The site considered here, on a regulator of ribonuclease activity B domain-containing protein from Alphaproteobacteria, posed a mixed chemical problem. Acidic side chains lay among hydrophobic ones across its strands, helices and loops, so a binder had to cover nonpolar surface without burying unpartnered charges.

Target sequence: MSLFEDNATILRKIESDGNDLGSPRSIDFCHIFPDKISADAFAQVAETEGFAIAVEEVERETNPWDVTVSKEMTPTCSAITDTEERLDALARSYQGRADGWGFFNV

Starting nanobody (VHH) sequence: EVQLVESGGRLVRTGGSLRLSCAASGFLSSRYTMGWFRQAPGKEREVVAAISQFTGETWHADFVKGRFTISRDNAKNTVYLQMNSLKPEDTAVYYCAALKMVGKNGEPNLDYWGQGTQVTVSS

Predicted starting complex, target first:
């Protein structure tokens, strides 16, 4: 199943649970990295592309550096999937990878 | 491992004020949203207010309209609920929670819940 199809399934569930997906909102995209230098490099590039960023060390044995980036968008399947794919490719160029996405829901 | 401890619940008169505190032990990442929930006897638990750990953006339920304010002190790893103009309908056990964001999770993450603090508003 494609990334687009996976995300479509997730978004249908979120909508069926009563969430409004028709208006813009901040969407967080999560990434993990093996060290701080790699995480910071990814975060710098993401910041220049207009994302708000947070870099954190977490209690995970492998890839203990989280970089969460956030941008306002209407949470359509195409917008989320395109953004997830682009950020994953960028993260992989710095030895990291995508690790999910979501938004603040209350 | 994160533990949430609520405090500040007590008996107050209608029209009174109260501040609840929720202290988090351990690290709580920006992937979480902190919130206050309440449950009155015989009713379902309901969300009262929430605050993003990432942006600091806040949300408040309509039934507390301008009476309650959620806030955060990052230096103390503590979230507050300021409760003003209290009504008997506000009587409930108030719970602090740290909830995962809604969406696609990349690793197993657990929601964390406090044990609750009782707020009683007398007429």
């Amino acid at each position: 199943m494609s990334l687009f199809e996976d995300n479509a399934t997730i978004l249908r569930k979120i909508e069926s649970d009563g969430n409004d997906l028709g208006s813009p909102r901040s969407i967080d995209f999560c990434h993990i990295f093996p060290d701080k230098i790699s995480a910071d490099a990814f975060a710098q590039v993401a910041e220049t592309e207009g994302f708000a960023i947070a870099v954190e060390e977490v209690e995970r044995e492998t890839n203990p550096w989280d970089v969460t980036v956030s941008k306002e968008m209407t949470p359509t399947c195409s917008a989320i999937t395109d953004t997830e794919e682009r950020l994953d490719a960028l993260a992989r160029s710095y030895q990291g990878r995508a690790d999910g996405w979501g938004f603040f829901n209350v | 491992e994160v533990q949430l401890v609520e405090s500040g619940g007590r008996l107050v008169r209608t029209g009174g004020s109260l501040r609840l505190s929720c202290a988090a032990s351990g690290f709580l990442s920006s992937r979480y949203t902190m919130g206050w929930f309440r449950q009155a006897p015989g009713k379902e638990r309901e969300v009262v207010a929430a605050i993003s750990q990432f942006t600091g953006e806040t949300w408040h339920a309509d039934f507390v309209k301008g009476r309650f304010t959620i806030s955060r002190d990052n230096a103390k790893n503590t979230v507050y609920l300021q409760m003003n103009s209290l009504k008997p309908e506000d009587t409930a056990v108030y719970y602090c929670a740290a909830l995962k964001m809604v969406g696609k999770n990349g690793e197993p993450n657990l929601d964390y819940w406090g044990q609750g603090t009782q707020v009683t508003v007398s007429s």

All structures and binding outcomes described here were computed, and none was measured in an assay. Residues are numbered sequentially along each chain, not by an antibody scheme. Each trial was compared with the parent sequence, meaning the best design up to that point.

## Trial 1: position 55

The binder received asparagine in place of Thr55, a CDR2 residue with no lasting target contact. As a result, predicted affinity decreased sharply. No reliable bound arrangement emerged, so contacts could not explain the loss, although threonine may have supported the loop's shape. Thr55 was retained.

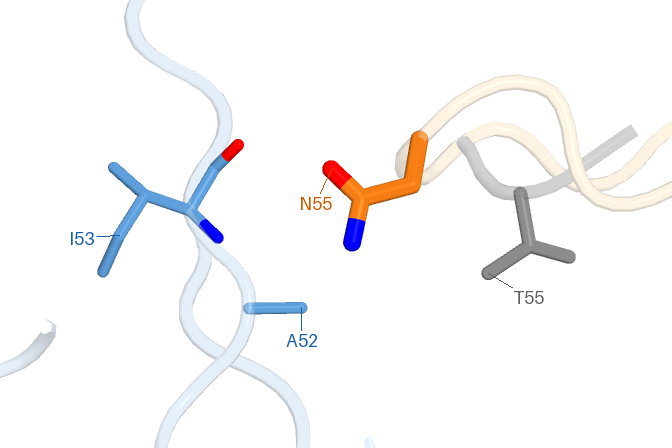
Asparagine (orange) in place of Thr55 (gray), with target Ala52 and Ile53 (blue). Here and below, any dashes link polar atoms that lie close in one sampled model; some don't hold up in repeat predictions, and the text doesn't count them.

## Trial 2: position 104

Phenylalanine was put in place of Lys104 in CDR3. The lysine lay against target Ile10, Gly100 and Trp101, paired backbones with Trp101 and formed a salt bridge to Glu84. With this edit, the binder was expected to bind less tightly. The ring met target Cys30 and Gly100, and the backbone pairing survived, but binder Gly106 lost its backbone bond to target Asp99. Losing the salt bridge probably contributed, and lysine stayed.

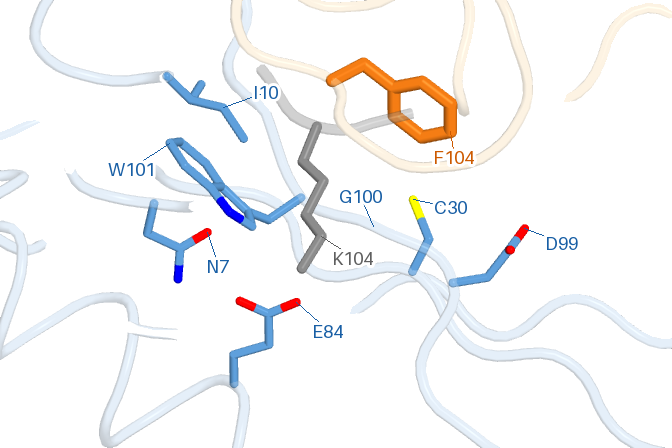
Phenylalanine in place of Lys104, with target Ile10, Cys30, Glu84 and Trp101.

## Trial 3: position 30

CDR1 received leucine in place of Ser30, which hydrogen-bonded to target Glu56 through both backbone and side chain. When leucine was introduced, computed affinity rose. It kept the backbone bond and rested against Glu56, while binder Phe27 reached target Glu59 and binder Arg31 bonded to the backbone of target Asp99. Better seating of the loop may have outweighed the lost hydroxyl. Leu30 entered the parent sequence.

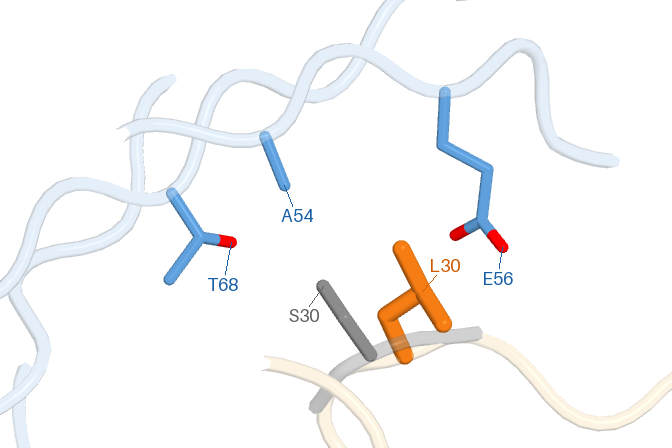
Leucine in place of Ser30, with target Ala54, Glu56 and Thr68.

## Trial 4: position 31

Histidine was tried in place of Arg31 in CDR1. Although near the like charge of target Arg60, the arginine formed salt bridges to Asp66 and Asp99, bonded to the Asp99 backbone and touched Cys30. The edit caused a large decrease in predicted affinity. No dependable complex was obtained, plausibly because the shorter, mostly neutral histidine could not bridge the aspartates. Arginine was kept.

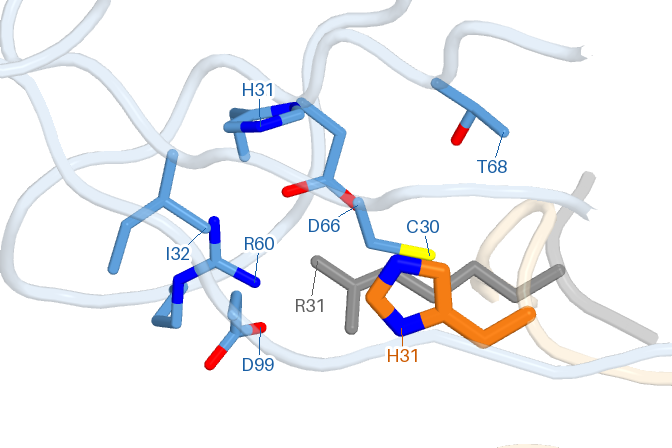
Histidine in place of Arg31, with target Cys30, Arg60, Asp66 and Asp99.

## Trial 5: positions 54 and 106

This trial combined tyrosine in place of Phe54 (CDR2) with histidine in place of Gly106 (CDR3). Phe54 covered target Asp28, Ala52 to Ala54 and Thr68 to Ser70, and Gly106 paired backbones with target Asp99. With both edits, the binder was expected to bind less tightly. Tyrosine hydrogen-bonded to Thr68 but covered less, while histidine touched Asp99 without the backbone bond. Either could have been responsible, and neither was kept.

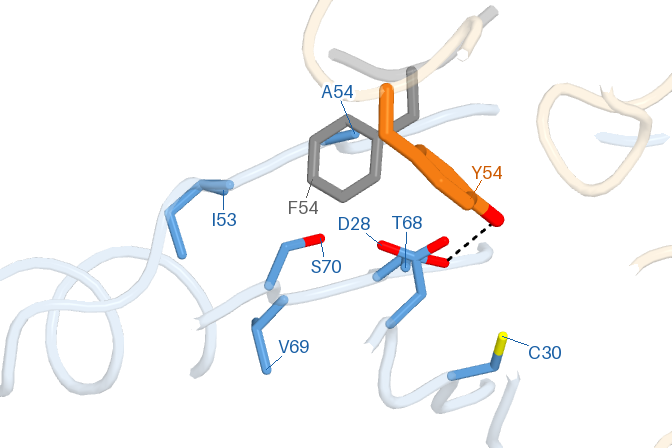
Tyrosine in place of Phe54, with target Asp28, Ala54 and Thr68.

## Trial 6: position 102

CDR3 received phenylalanine in place of Val102, which nestled against target Ile14, Phe103 and Asn105 and paired backbones with Phe103. When the ring was introduced, computed affinity fell steeply. It only grazed target Trp101 and Gly102, and the backbone bond disappeared, suggesting that it was too bulky for the space. Valine remained.

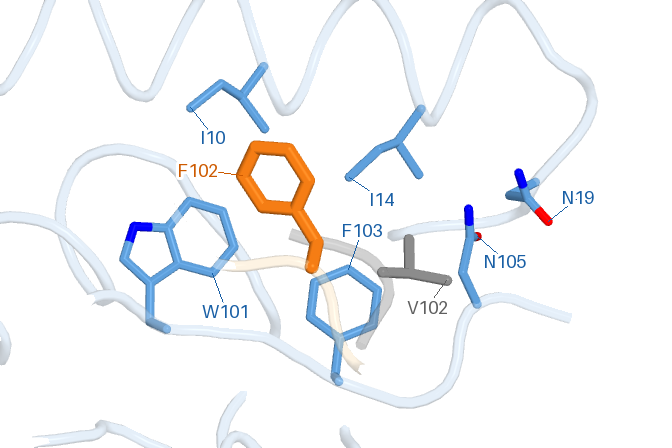
Phenylalanine in place of Val102, with target Ile14, Trp101, Phe103 and Asn105.

## Trial 7: position 31

Tyrosine was put in place of Arg31, the binder's partner for target Asp66 and Asp99. As a result, predicted affinity decreased greatly. The binder could not be placed with confidence, perhaps because a rigid, neutral ring offered the aspartates no countercharge. The edit was discarded.

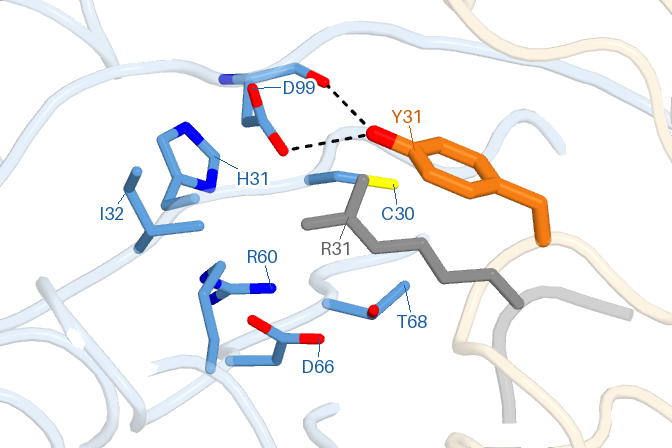
Tyrosine in place of Arg31, with target Cys30, Asp66 and Asp99.

## Trial 8: positions 30 and 101

Histidine in place of Leu30 accompanied leucine in place of Met101. Leu30 engaged target Glu56, and Met101, in CDR3, lay on target Cys30, Trp101 and Gly102. With this pair, weaker binding was expected. Histidine added a hydrogen bond to Glu56, but the neighbouring contacts gained in trial 3 vanished. Leu101 left Cys30 and Trp101 for target Asp28, Phe103 and Phe104. The effects could not be separated, and both edits were dropped.

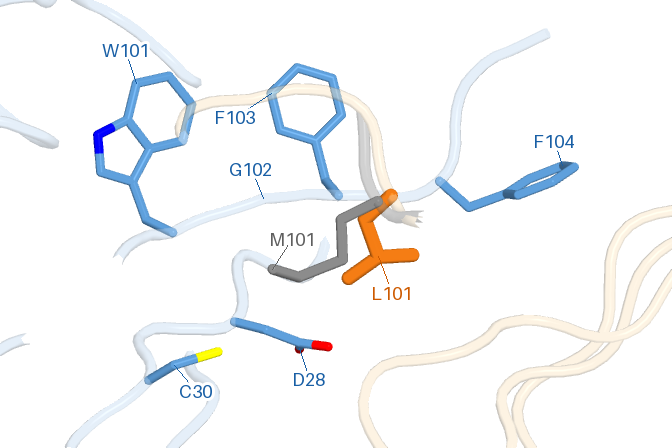
Leucine in place of Met101, with target Asp28, Cys30, Trp101 and Phe104.

## Trial 9: positions 102 and 104

The edits were serine in place of Val102, which touched target Ile14, Phe103 and Asn105, and phenylalanine in place of Lys104, whose polar partners included target Asn7 and Glu84. When both were introduced, modelled affinity fell sharply. Backbone pairing persisted and serine hydrogen-bonded to Asn105, but the links to Asn7 and Glu84 were lost. The drop exceeded that in trial 2, albeit from a different parent sequence, hinting that valine's nonpolar bulk also mattered. Neither edit was retained.

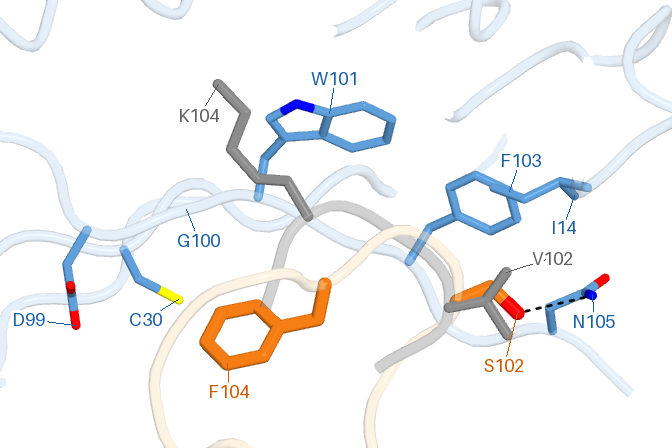
Serine in place of Val102 and phenylalanine in place of Lys104, with target Ile14, Cys30, Trp101 and Asn105.

## Trial 10: position 31

Methionine was tried in place of Arg31, which bridged target Asp66 and Asp99. Predicted affinity decreased as a result. Methionine settled against target Asp28, Cys30 and Trp101. Its flexible chain was probably easier to accommodate than the earlier rings, yet could not replace the salt bridges. The parent sequence was unchanged.

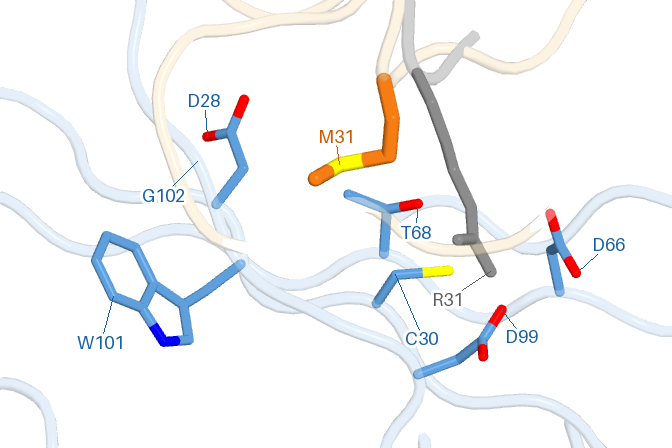
Methionine in place of Arg31, with target Asp28, Cys30, Asp66, Asp99 and Trp101.

## Trial 11: positions 29 and 105

The binder received isoleucine in place of Ser29 (CDR1), which brushed target Glu56 and Val58, and serine in place of Asn105 (CDR3), which had no consistent partner. With these edits, it was expected to bind much less tightly. No credible binding geometry resulted, and the sparse original contacts did not explain why. Both were set aside.

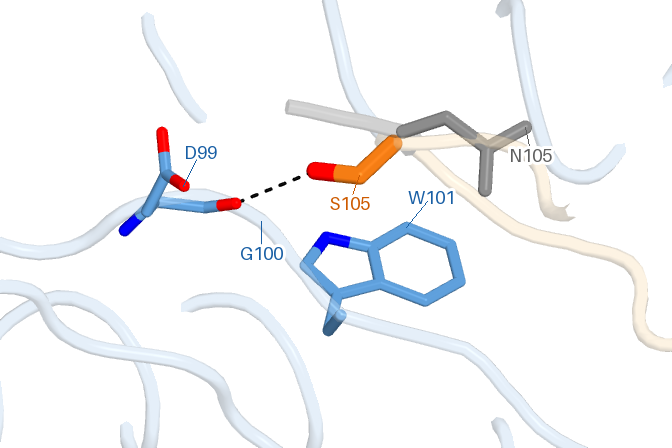
Serine in place of binder Asn105, with target Asp99, Gly100 and Trp101.

## Trial 12: position 103

Valine was put in place of Gly103, a CDR3 residue that skimmed target Ile10, Ile14, Trp101 and Gly102. When this side chain was added, computed affinity fell steeply. Valine made only glancing contact with target Gly100 and Trp101, and binder Val102 came away from Ile14. The loop may have needed glycine's small size or backbone freedom. Glycine stayed.

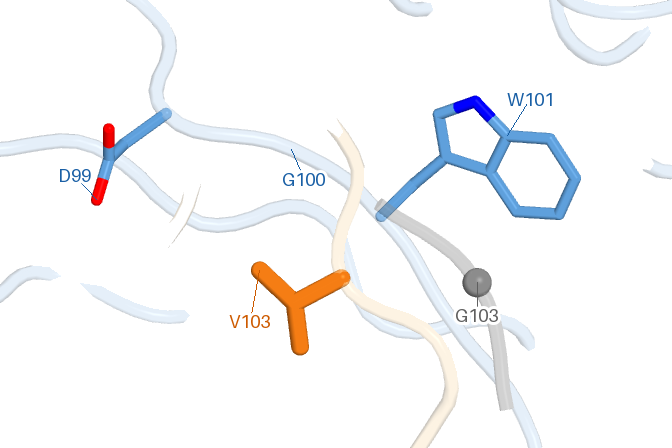
Valine in place of Gly103, with the old binder overlaid on the new pose beside target Asp99, Gly100 and Trp101.

## Trial 13: position 54

CDR2 received valine in place of Phe54, which spread across the target strands bearing Asp28, Ala54 and Thr68. As a result, predicted affinity increased. Valine touched only Ala54 and Thr68, and binder Arg31 and Lys104 lost their respective hydrogen bonds to target Asp99 and Asn7. However, binder Glu57 gained one to target Ser26, suggesting that the smaller residue let CDR2 settle more favorably. Val54 was carried forward.

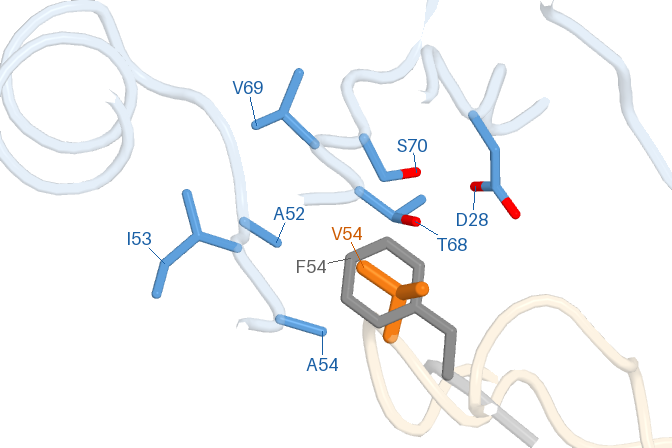
Valine in place of Phe54, with target Asp28, Ala54, Thr68 and Ser70.

## Trial 14: position 103

Threonine was tried in place of Gly103, which lightly touched target Ile10, Ile14, Trp101 and Gly102. With threonine, far weaker binding was expected. It hydrogen-bonded to the Trp101 backbone, but binder Met101 lost its hold on target Cys30, Trp101 and Gly102, while binder Val102 picked up Cys30 and Gly100. Like valine, it apparently displaced the loop, and it was not adopted.

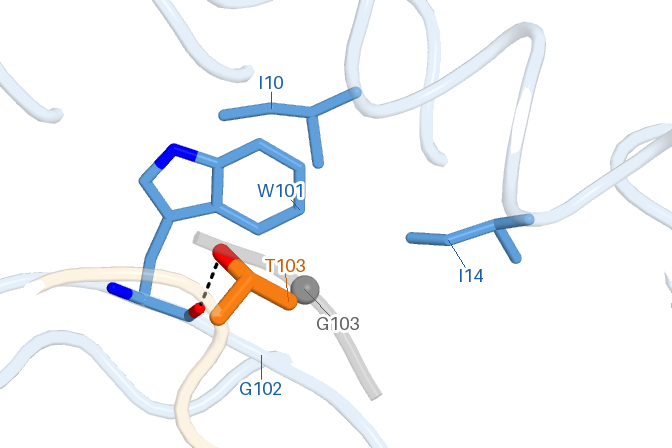
Threonine in place of Gly103, with target Ile10, Ile14, Trp101 and Gly102.

## Trial 15: positions 54 and 101

Phenylalanine in place of Val54 was paired with leucine in place of Met101. Valine had touched target Ala54 and Thr68, and methionine target Cys30, Trp101 and Gly102. When both edits were made, modelled affinity fell. The ring regained its broad footprint, and leucine shifted as in trial 8. Trial 13 suggested that phenylalanine bore some of the cost, leaving leucine's share uncertain. Neither was kept.

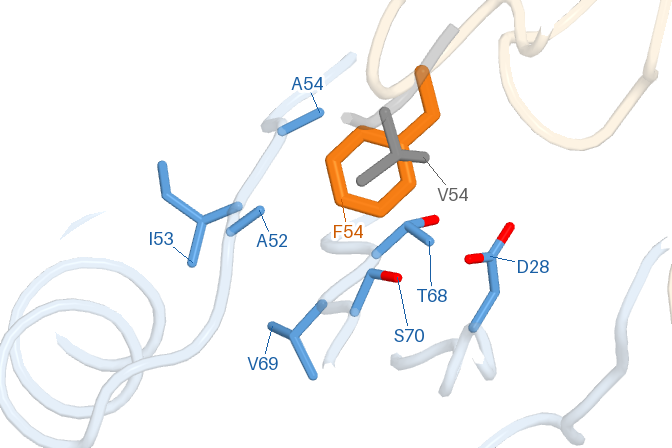
Phenylalanine in place of Val54, with target Asp28, Ala54, Thr68 and Ser70.

## Trial 16: position 100

CDR3 received isoleucine in place of Lys100, which made no persistent contact with the target. The result was a large decrease in predicted affinity. No well-defined complex emerged, and an indirect effect on loop shape was only a possibility. Lysine remained.

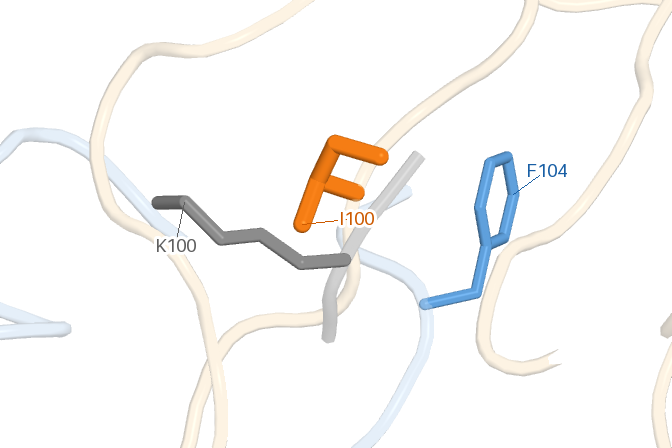
Isoleucine in place of Lys100, with target Phe104.

## Trial 17: positions 33 and 59

The edits were alanine in place of Thr33 (CDR1), which touched target Phe104, and valine in place of Trp59 (CDR2), which touched target Val106. With both, the binder was expected to bind more tightly. Each kept its partner, so contacts did not explain the gain. Less bulk may have suited this target loop, though neither edit could be credited alone. Both joined the parent sequence.

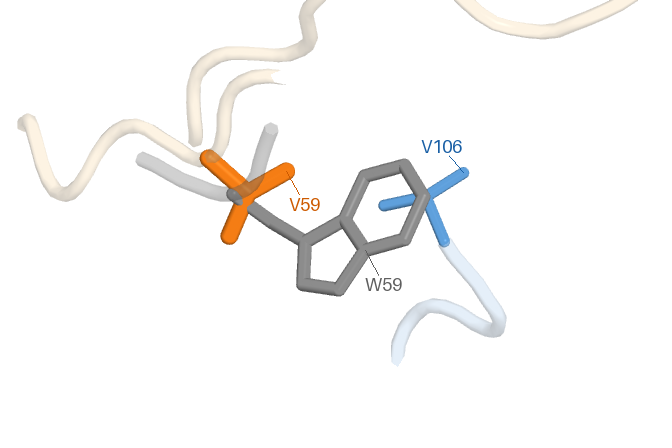
Valine in place of Trp59, with target Val106.

## Trial 18: position 100

Phenylalanine was put in place of Lys100, which now grazed target Phe104. When it was introduced, computed affinity fell sharply. The ring likewise only brushed Phe104. CDR3 gained contacts with target Phe103 and Asp99, but binder Phe27 lost target Glu56, Val58 and Glu59, suggesting that position 100 influenced how the loops sat. The edit was rejected.

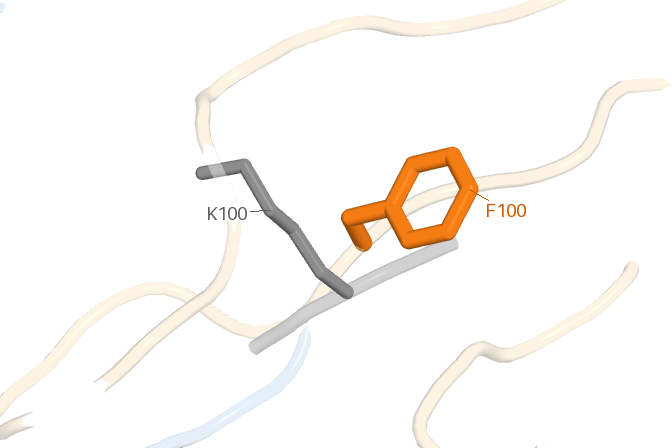
Phenylalanine in place of Lys100, with no target residue near enough to be drawn.

## Trial 19: position 28

CDR1 received isoleucine in place of Leu28, which made marginal contact with target Glu56. Predicted affinity held roughly steady. Isoleucine was similarly peripheral, which probably explained the tolerance, although binder Met101 gained target Phe103 and binder Phe27 lost target Glu59. Leucine was retained.

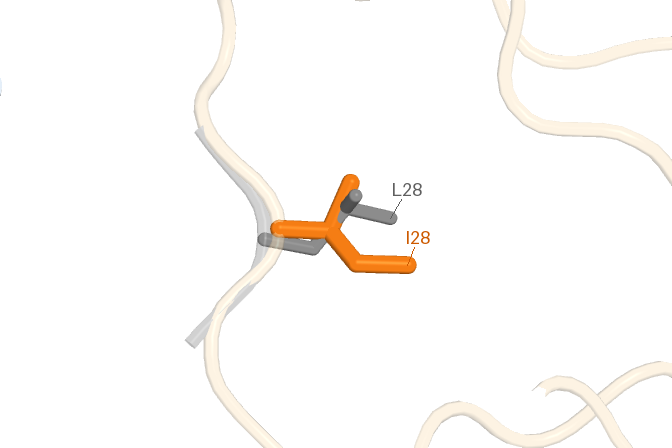
Isoleucine in place of Leu28, with no target residue near enough to be drawn.

## The resulting design and the target's preferences

The best design overall came from trial 17 and was predicted to bind far more tightly than the start, with a confidently modelled interface. It carried Leu30, Ala33, Val54 and Val59.

Final sequence: EVQLVESGGRLVRTGGSLRLSCAASGFLSLRYAMGWFRQAPGKEREVVAAISQVTGETVHADFVKGRFTISRDNAKNTVYLQMNSLKPEDTAVYYCAALKMVGKNGEPNLDYWGQGTQVTVSS

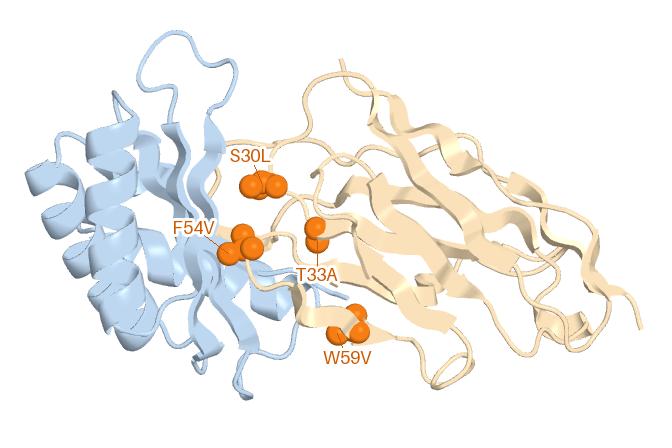
The final complex, with the target pale blue, the binder pale orange and side chains that differ from the start as orange spheres.

The predictions favored a binder whose CDR3 paired backbones with the target strand at Trp101 and Phe103. In that loop, they favored compact, nonpolar Val102 against target Ile14, glycine at 103 and positively charged Lys104 facing target Glu84. Binder Met101 covered target Cys30 and Trp101, although it was never edited alone. In CDR1, they favored long, cationic Arg31 for target Asp66 and Asp99, with nonpolar Leu30 against target Glu56. Smaller side chains were preferred at binder position 54 and, as a pair, at 33 and 59.

The predictions disfavored rings at binder positions 31, 102 and 104, branched residues at 103, hydrophobic replacements for Lys100 and asparagine in place of Thr55, even though the last two positions scarcely met the target.